The binder covers a mostly helical surface of a DUF1904 family protein from Coprococcus catus, where charged side chains surround a few hydrophobic ones. It is a nanobody of 125 residues, numbered sequentially along the chain rather than by an antibody scheme. Every structure and every change in binding here is computed, not measured.

Target: MPFIRTTTNVNLAVDQEKRLRTGTAELVRDILNKDPIRMMTAYEGNIHLCRGGDDRRNVPTAFVECKFFGGGGYEVFEAFDKAMHELYRNVLSIQPQDLYIKYEVIYGWDEPAKIFKI

Starting design: EVQLVESGGGLVQPGGSLRLSCAASGVTFSSFLTGWFRQAPGKGREFVATHSTFLASYRTNYADSVKGRFTISRDNAGNSVYLQMNSLRAEDTAVYYCLFVFFDSDSTAGVRSYWGQGTQVTVSS

This is the structural model for those sequences.
Amino acid sequence: MPFIRTTTNVNLAVDQEKRLRTGTAELVRDILNKDPIRMMTAYEGNIHLCRGGDDRRNVPTAFVECKFFGGGGYEVFEAFDKAMHELYRNVLSIQPQDLYIKYEVIYGWDEPAKIFKI
Amino acid sequence: EVQLVESGGGLVQPGGSLRLSCAASGVTFSSFLTGWFRQAPGKGREFVATHSTFLASYRTNYADSVKGRFTISRDNAGNSVYLQMNSLRAEDTAVYYCLFVFFDSDSTAGVRSYWGQGTQVTVSS
Repeated sequence: MPFIRTTTNVNLAVDQEKRLRTGTAELVRDILNKDPIRMMTAYEGNIHLCRGGDDRRNVPTAFVECKFFGGGGYEVFEAFDKAMHELYRNVLSIQPQDLYIKYEVIYGWDEPAKIFKI
Repeated sequence: EVQLVESGGGLVQPGGSLRLSCAASGVTFSSFLTGWFRQAPGKGREFVATHSTFLASYRTNYADSVKGRFTISRDNAGNSVYLQMNSLRAEDTAVYYCLFVFFDSDSTAGVRSYWGQGTQVTVSS
């Protein structure tokens, strides 16, 4: 089950969240070859973000955490990364240098009444 | 309606070369990602190469297994993508699919992706 959390200083409109959710689902399906029906996303907008003491208040910025049960090779994550940067640029006007994405491939995953392992 | 037409597959000997083409019609977009994926018999679809046009620059990514042998490119109009495959090996045998991913800030969907029908590449002596 992919879990993807977005923390951003942008004040997210309902339509913007929908576009991010829908676009992320398409990229997960087509680039990562994973079933988006099992994907969970979370969005936390209007958050104060700092980087090394730098005030990001007036620069649209996001930190995205991606957790995957199992994974593709590094190169498929690189392709997904570029597509995610373009998605966030189009929807939130966040420039590539202001979007930070973390990728975690985990060996254990729990769904209701069942645990899966790598 | 968006249509993708792949061509250039075939039978080739090990060490040979092929050039795959994918032509897109029915689209006009401000920026996009294109790429090639492949599926060998009995295996899942795997990433081969991508080309993206963001911020007036081009970026390419390659699977480790094809780096230095394959080159992705596109024409100036951006409606066709190519995969030049050199030094082909038996393990490159697969159906090759092109992918177009379109990002449009003016649409309600934000992103759309399209797959070609696939073209067979067979590397055999």

At the start, the binder's CDR2 and nearby framework lie against the target between Glu75 and Lys82 and at Pro96. CDR3 reaches target Arg19, Glu26, Asp30, Glu86, Leu87 and Asn90. All replacements are in the binder.

## Trial 1: positions 101 and 103

Val101Ile with Phe103Leu, compared with the starting design, is predicted to enhance affinity greatly. In CDR3, Val101 only grazes target Leu27, whereas the longer isoleucine packs against Leu27 and Ile31, plausibly filling hydrophobic space. Leu103 keeps the phenylalanine's contacts with target Glu86 and Asn90 but gives up Leu87. Framework Phe37 and Arg45 also gain contacts, while binder Thr108 loses a hydrogen bond. Credit cannot be divided, and both replacements enter the running best.

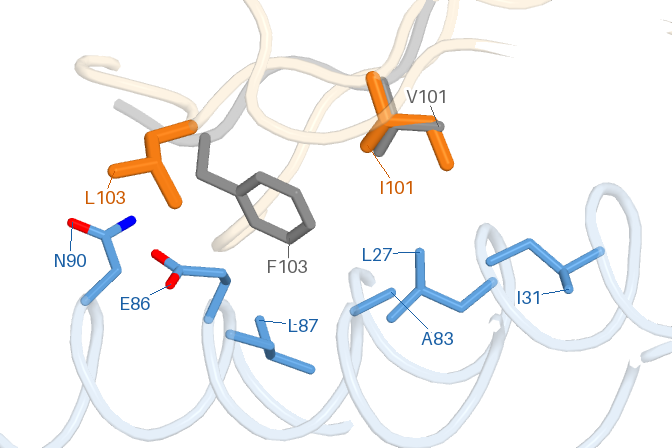
Val101Ile and Phe103Leu near target Leu27, Ile31, Glu86 and Asn90, with old side chains gray, new ones orange and target residues blue. In every panel, a dashed line is a polar contact in that particular model; the description keeps to bonds found in a majority of the models.

## Trial 2: positions 111 and 112

With Val111Ile and Arg112Gly, the modelled complex seems more loosely bound. In CDR3, Val111 packs against target Gly23, Leu27 and Leu87; isoleucine loses Leu87 despite being larger. Glycine removes the arginine's faint contact with target Glu26. Backbone hydrogen bonds from binder Asp104 and Ser113 also disappear, suggesting that the loop sits less well. Neither replacement is kept.

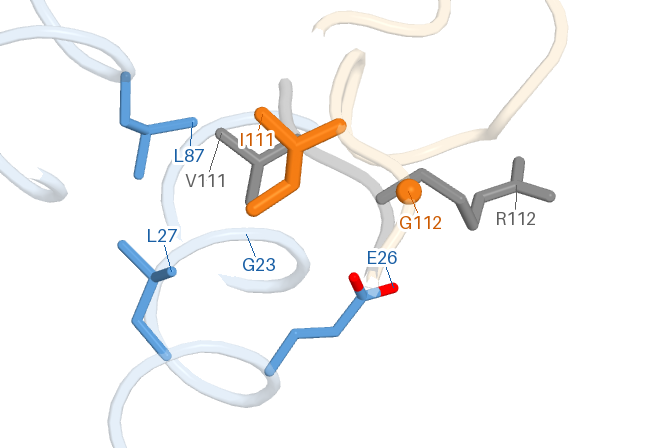
Val111Ile and Arg112Gly beside target Gly23, Glu26, Leu27 and Leu87.

## Trial 3: positions 108 and 113

The predicted interaction between the target and the Thr108Leu, Ser113Leu variant suffers badly. No reliable binding position emerges, so only the old contacts offer clues. Thr108 merely brushes the target, but Ser113 hydrogen-bonds to target Glu26 and Asp30. Leucine has no hydroxyl to offer these acids, a likely cost. The running best stands.

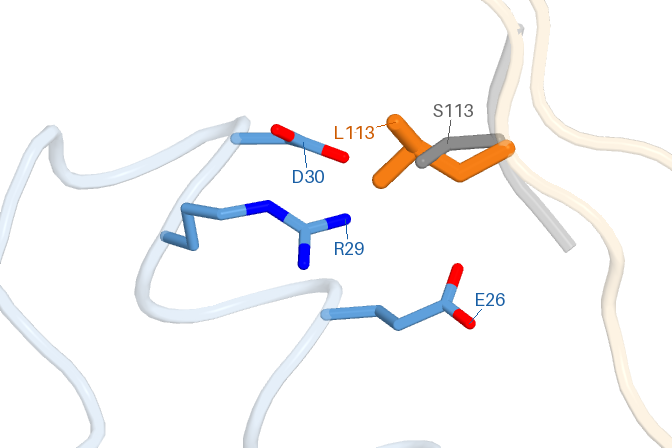
Ser113Leu laid onto the earlier design's pose, near target Glu26, Arg29 and Asp30.

## Trial 4: positions 110 and 112

Gly110Ser with Arg112Tyr is predicted to reduce affinity sharply relative to the running best. The variant cannot be placed with confidence. Gly110 hydrogen-bonds through its backbone to target Asn90, and a side chain may crowd that close approach. Tyrosine also removes the positive charge near target Glu26. Both are dropped.

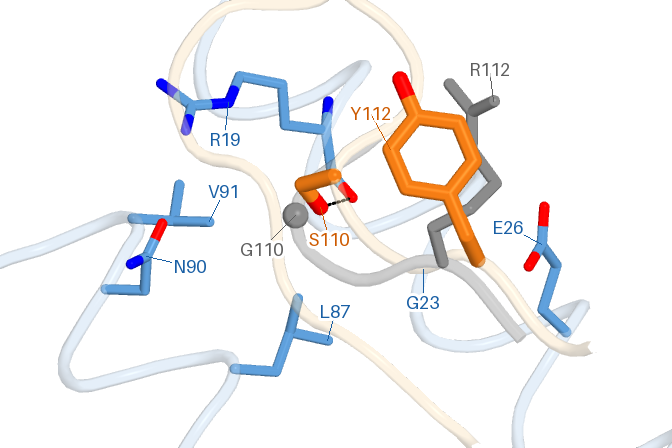
Gly110Ser and Arg112Tyr with target Arg19, Gly23, Glu26 and Asn90.

## Trial 5: positions 32 and 113

With Phe32Lys and Ser113Lys, the complex seems far more loosely bound in the model, and its arrangement is uncertain. Phe32, in CDR1, packs against target Ala83 and Glu86. Lysines might seem suited to the acids near both positions, but complementary charge evidently does not make up for the lost ring and compact hydroxyl. The pair is discarded.

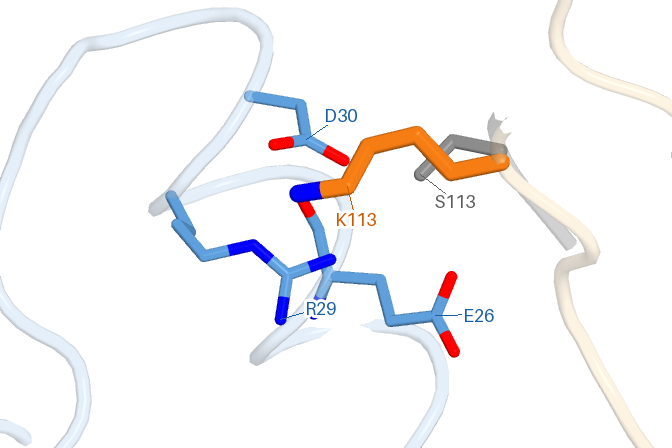
Ser113Lys laid onto the earlier design's pose, beside target Glu26, Arg29 and Asp30.

## Trial 6: positions 32 and 113

The computed interaction of the Phe32Leu, Ser113Gly variant with the target suffers heavily, again without a dependable pose. Leucine keeps position 32 hydrophobic, while glycine removes the hydroxyl facing target Glu26 and Asp30. Added bulk therefore cannot explain every loss involving Ser113; missing hydrogen bonds could. Neither is retained.

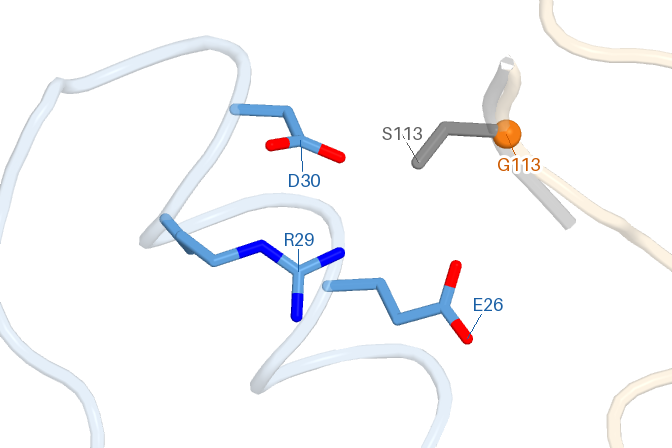
Ser113Gly laid onto the earlier design's pose, with target Glu26, Arg29 and Asp30.

## Trial 7: positions 103 and 111

Leu103Ala with Val111Ile is expected to bind more weakly than the running best. Alanine hardly reaches target Glu86 and Asn90, where leucine packs. Ile111 again loses target Leu87, and the same backbone hydrogen bonds vanish as in trial 2. That repetition implicates the shared isoleucine, though it is never tested alone. The running best is unchanged.

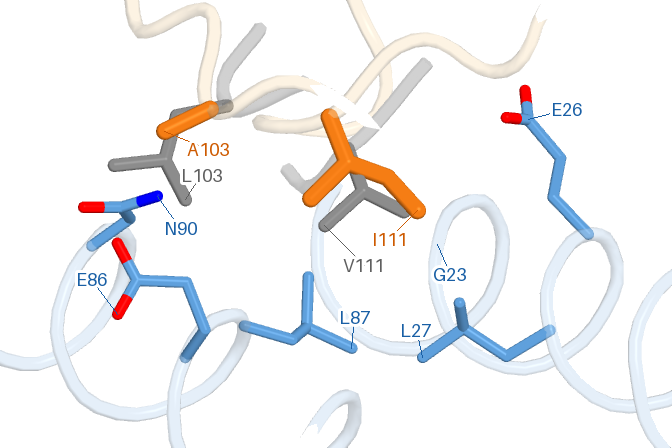
Leu103Ala and Val111Ile near target Gly23, Leu27, Glu86, Leu87 and Asn90.

## Trial 8: positions 112 and 113

With Arg112Gln and Ser113Asp, the predicted complex seems much looser and has no trustworthy geometry. Glutamine removes a positive charge, and aspartate puts a negative one where serine bonds to target Glu26 and Asp30. Repulsion is a reasonable inference. Both are set aside.

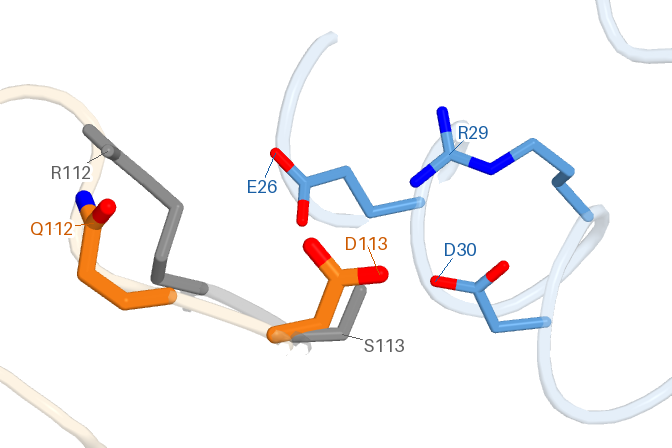
Arg112Gln and Ser113Asp laid onto the earlier design's pose, near target Glu26, Arg29 and Asp30.

## Trial 9: positions 55 and 101

The modelled interaction between the target and the Leu55Arg, Ile101Arg variant deteriorates greatly, leaving no convincing pose. Leu55, in CDR2, rests on target Pro96, and Ile101 on target Leu27 and Ile31. Both hydrophobic contacts receive a long, charged side chain, which would be costly to bury. Neither goes forward.

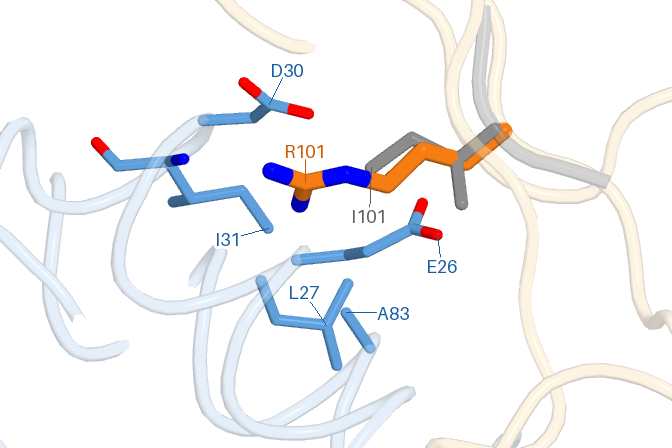
Ile101Arg laid onto the earlier design's pose, by target Leu27, Asp30 and Ile31.

## Trial 10: positions 55 and 107

Leu55Asp with Ser107Asp, compared with the running best, is predicted to roughly preserve affinity. Asp55 gives up the contact with target Pro96. Ser107 only skims target Arg19, and its replacement lies near the like-charged target Asp15. Both changes look unfavorable, so the contacts do not explain the result. The tolerance at 55 does suggest that Ile101Arg drove the loss in trial 9. The running best stays.

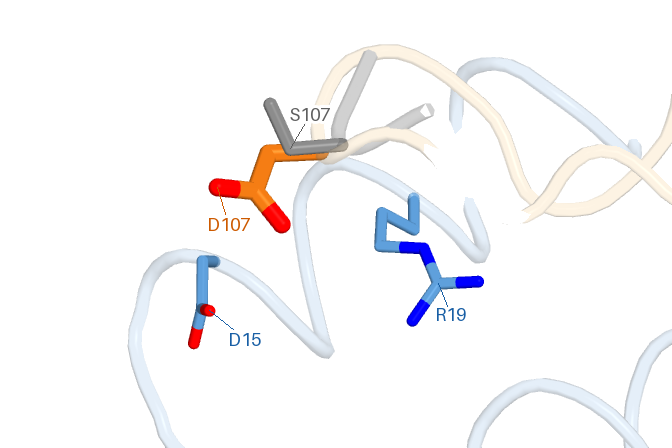
Ser107Asp with target Asp15 and Arg19.

## Trial 11: positions 54 and 103

With Phe54Tyr and Leu103Pro, the computed complex seems far less tightly bound. Phe54, in CDR2, packs against target Lys82, His85 and Pro96; tyrosine keeps only Pro96, perhaps because its hydroxyl shifts the ring. Proline scarcely meets target Glu86 and Asn90 and constrains the CDR3 backbone. Framework Asn61 also loses target Glu75. The pair is dropped.

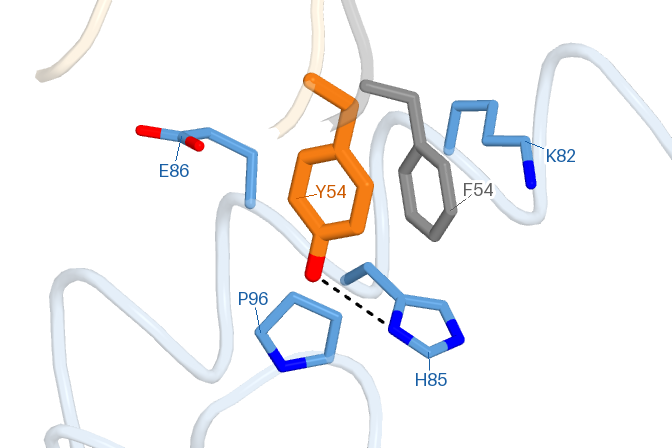
Phe54Tyr among target Lys82, His85, Glu86 and Pro96.

## Trial 12: positions 32 and 104

The predicted interaction between the target and the Phe32Ile, Asp104Thr variant benefits. Ile32 keeps target Glu86 but loses Ala83. Thr104 retains the aspartate's backbone hydrogen bond to target Arg19 and adds one to Asn90. Binder Thr108 and Ala109 gain backbone bonds to target Thr22 and Arg19, respectively, and binder Leu33 now packs on target Ala79. A better seated CDR3 may explain the gain, though neither replacement is isolated. Both join the running best.

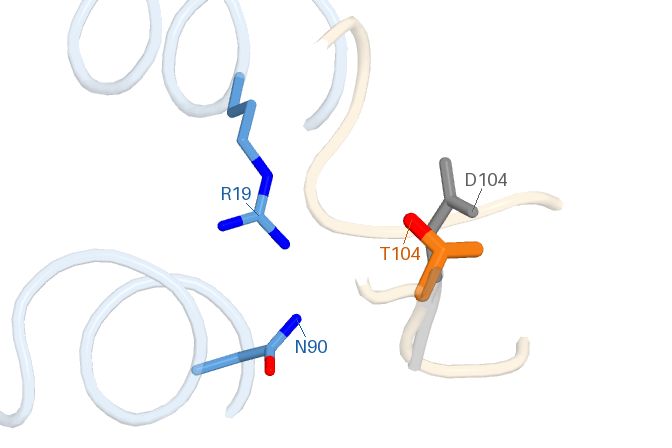
Asp104Thr with target Arg19 and Asn90.

## Trial 13: positions 109 and 110

Ala109Asn with Gly110Asn is predicted to lower affinity greatly against the new running best. Both original residues make backbone hydrogen bonds to target Arg19, and Gly110 also to Asn90. The asparagines lose these: Asn109 grazes target Thr22 and Glu26, and Asn110 simply packs on Arg19. Binder Thr104 and Asp106 lose their bonds too, suggesting that larger side chains disrupt this turn. Neither is kept.

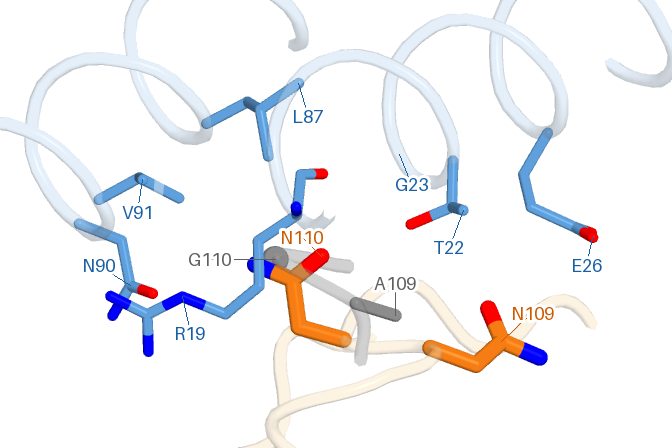
Ala109Asn and Gly110Asn near target Arg19, Thr22, Glu26 and Asn90.

## Trial 14: positions 112 and 113

With Arg112Pro and Ser113Tyr, the modelled complex seems much more loosely bound. In the running best, Arg112 forms a salt bridge with target Glu26, and Ser113 hydrogen-bonds to Glu26, Arg29 and Asp30. Proline loses the bridge. Tyrosine packs on target Leu27 and Asp30 but bonds only to Asp30. The binder shifts and its framework Arg45 loses hydrogen bonds, so a hydroxyl on a bulky ring seems a poor substitute. Both are discarded.

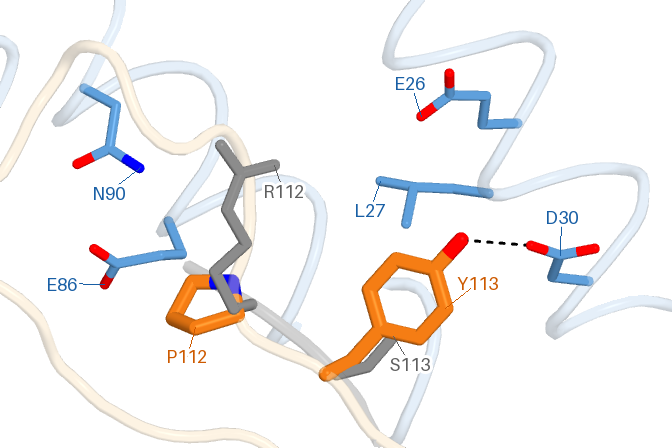
Arg112Pro and Ser113Tyr near target Glu26, Leu27, Asp30 and Glu86, with the old binder laid onto the new pose.

## Trial 15: positions 103 and 106

The computed interaction of the Leu103Tyr, Asp106Tyr variant with the target suffers severely, and its placement is unreliable. Leu103 packs against target Glu86 and Asn90, while the Asp106 backbone bonds to target Arg19. Two large rings may distort the loop, although the starting design accommodates phenylalanine at 103. The running best holds.

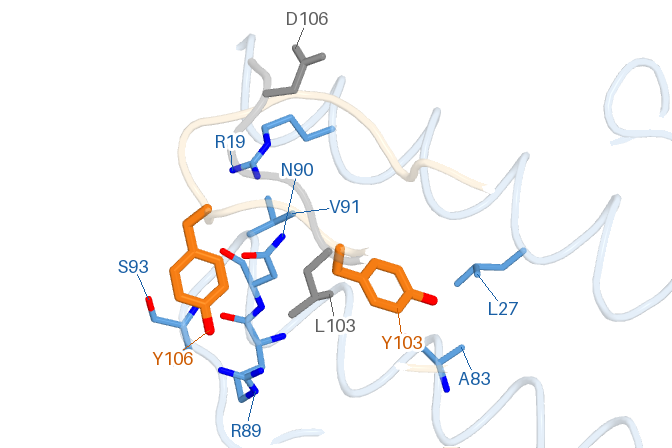
Leu103Tyr and Asp106Tyr laid onto the earlier design's pose, near target Arg19, Arg89 and Asn90.

## Trial 16: positions 109 and 113

Ala109Gly with Ser113Asp, compared with the running best, is predicted to weaken binding greatly. No credible pose results. Glycine could loosen the turn that bonds to target Arg19, and aspartate again confronts target Glu26 and Asp30, echoing trial 8. Neither is carried forward.

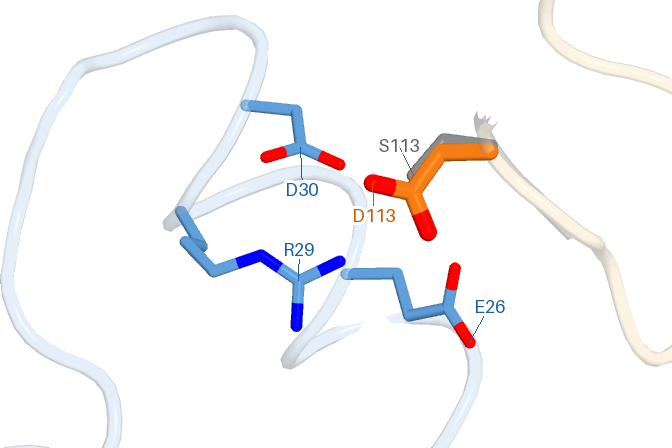
Ser113Asp laid onto the earlier design's pose, by target Glu26, Arg29 and Asp30.

## Trial 17: positions 33 and 112

With Leu33Arg and Arg112Phe, the predicted complex seems far looser, with no well-defined arrangement. Leu33, in CDR1, packs on target Ile31 and Ala79, a nonpolar spot probably ill suited to arginine. Phenylalanine cannot form the salt bridge to target Glu26. Both are dropped.

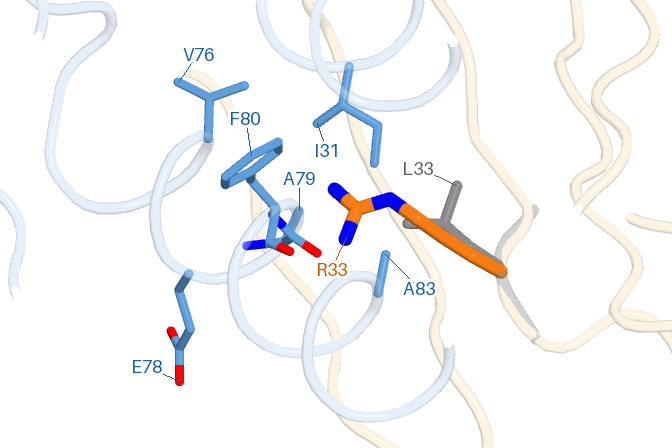
Leu33Arg laid onto the earlier design's pose, near target Ile31, Val76, Ala79 and Phe80.

## The overall best

The best design comes from trial 12 and carries Phe32Ile, Val101Ile, Phe103Leu and Asp104Thr. Its interface is modelled with confidence, and its predicted binding is far stronger than at the start.

Final design: EVQLVESGGGLVQPGGSLRLSCAASGVTFSSILTGWFRQAPGKGREFVATHSTFLASYRTNYADSVKGRFTISRDNAGNSVYLQMNSLRAEDTAVYYCLFIFLTSDSTAGVRSYWGQGTQVTVSS

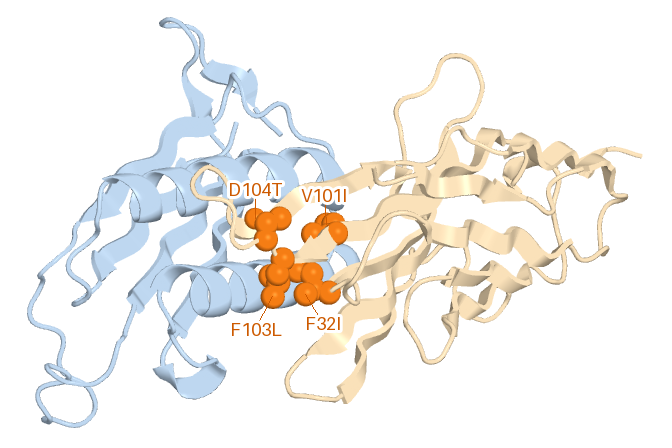
The whole final complex, with the target pale blue, the binder pale orange and side chains that differ from the start as orange spheres.

## What this target wants

Replacements come in pairs throughout, so preferences at single positions are inferences. The predictions favor aliphatic side chains over target Leu27, Ile31, Ala79 and Leu87, supplied by binder Leu33, Ile101 and Val111. They also favor binder Ile32 and Leu103 against target Glu86, and Phe54 against target Lys82, His85 and Pro96.

On the polar side, they favor Thr104 and small residues at 109 and 110, letting the CDR3 backbone bond to target Arg19 and Asn90. Binder Arg112 suits target Glu26, and the compact hydroxyl of Ser113 suits Glu26, Arg29 and Asp30. Framework Arg45, Phe47, Asn61, Lys67 and Trp115 add contacts but go untested, while positions 55 and 107 appear tolerant.

The predictions argue against charge at binder positions 33 and 101, extra bulk at 109 to 111, alanine, proline or tyrosine at 103, and replacing Arg112 or Ser113.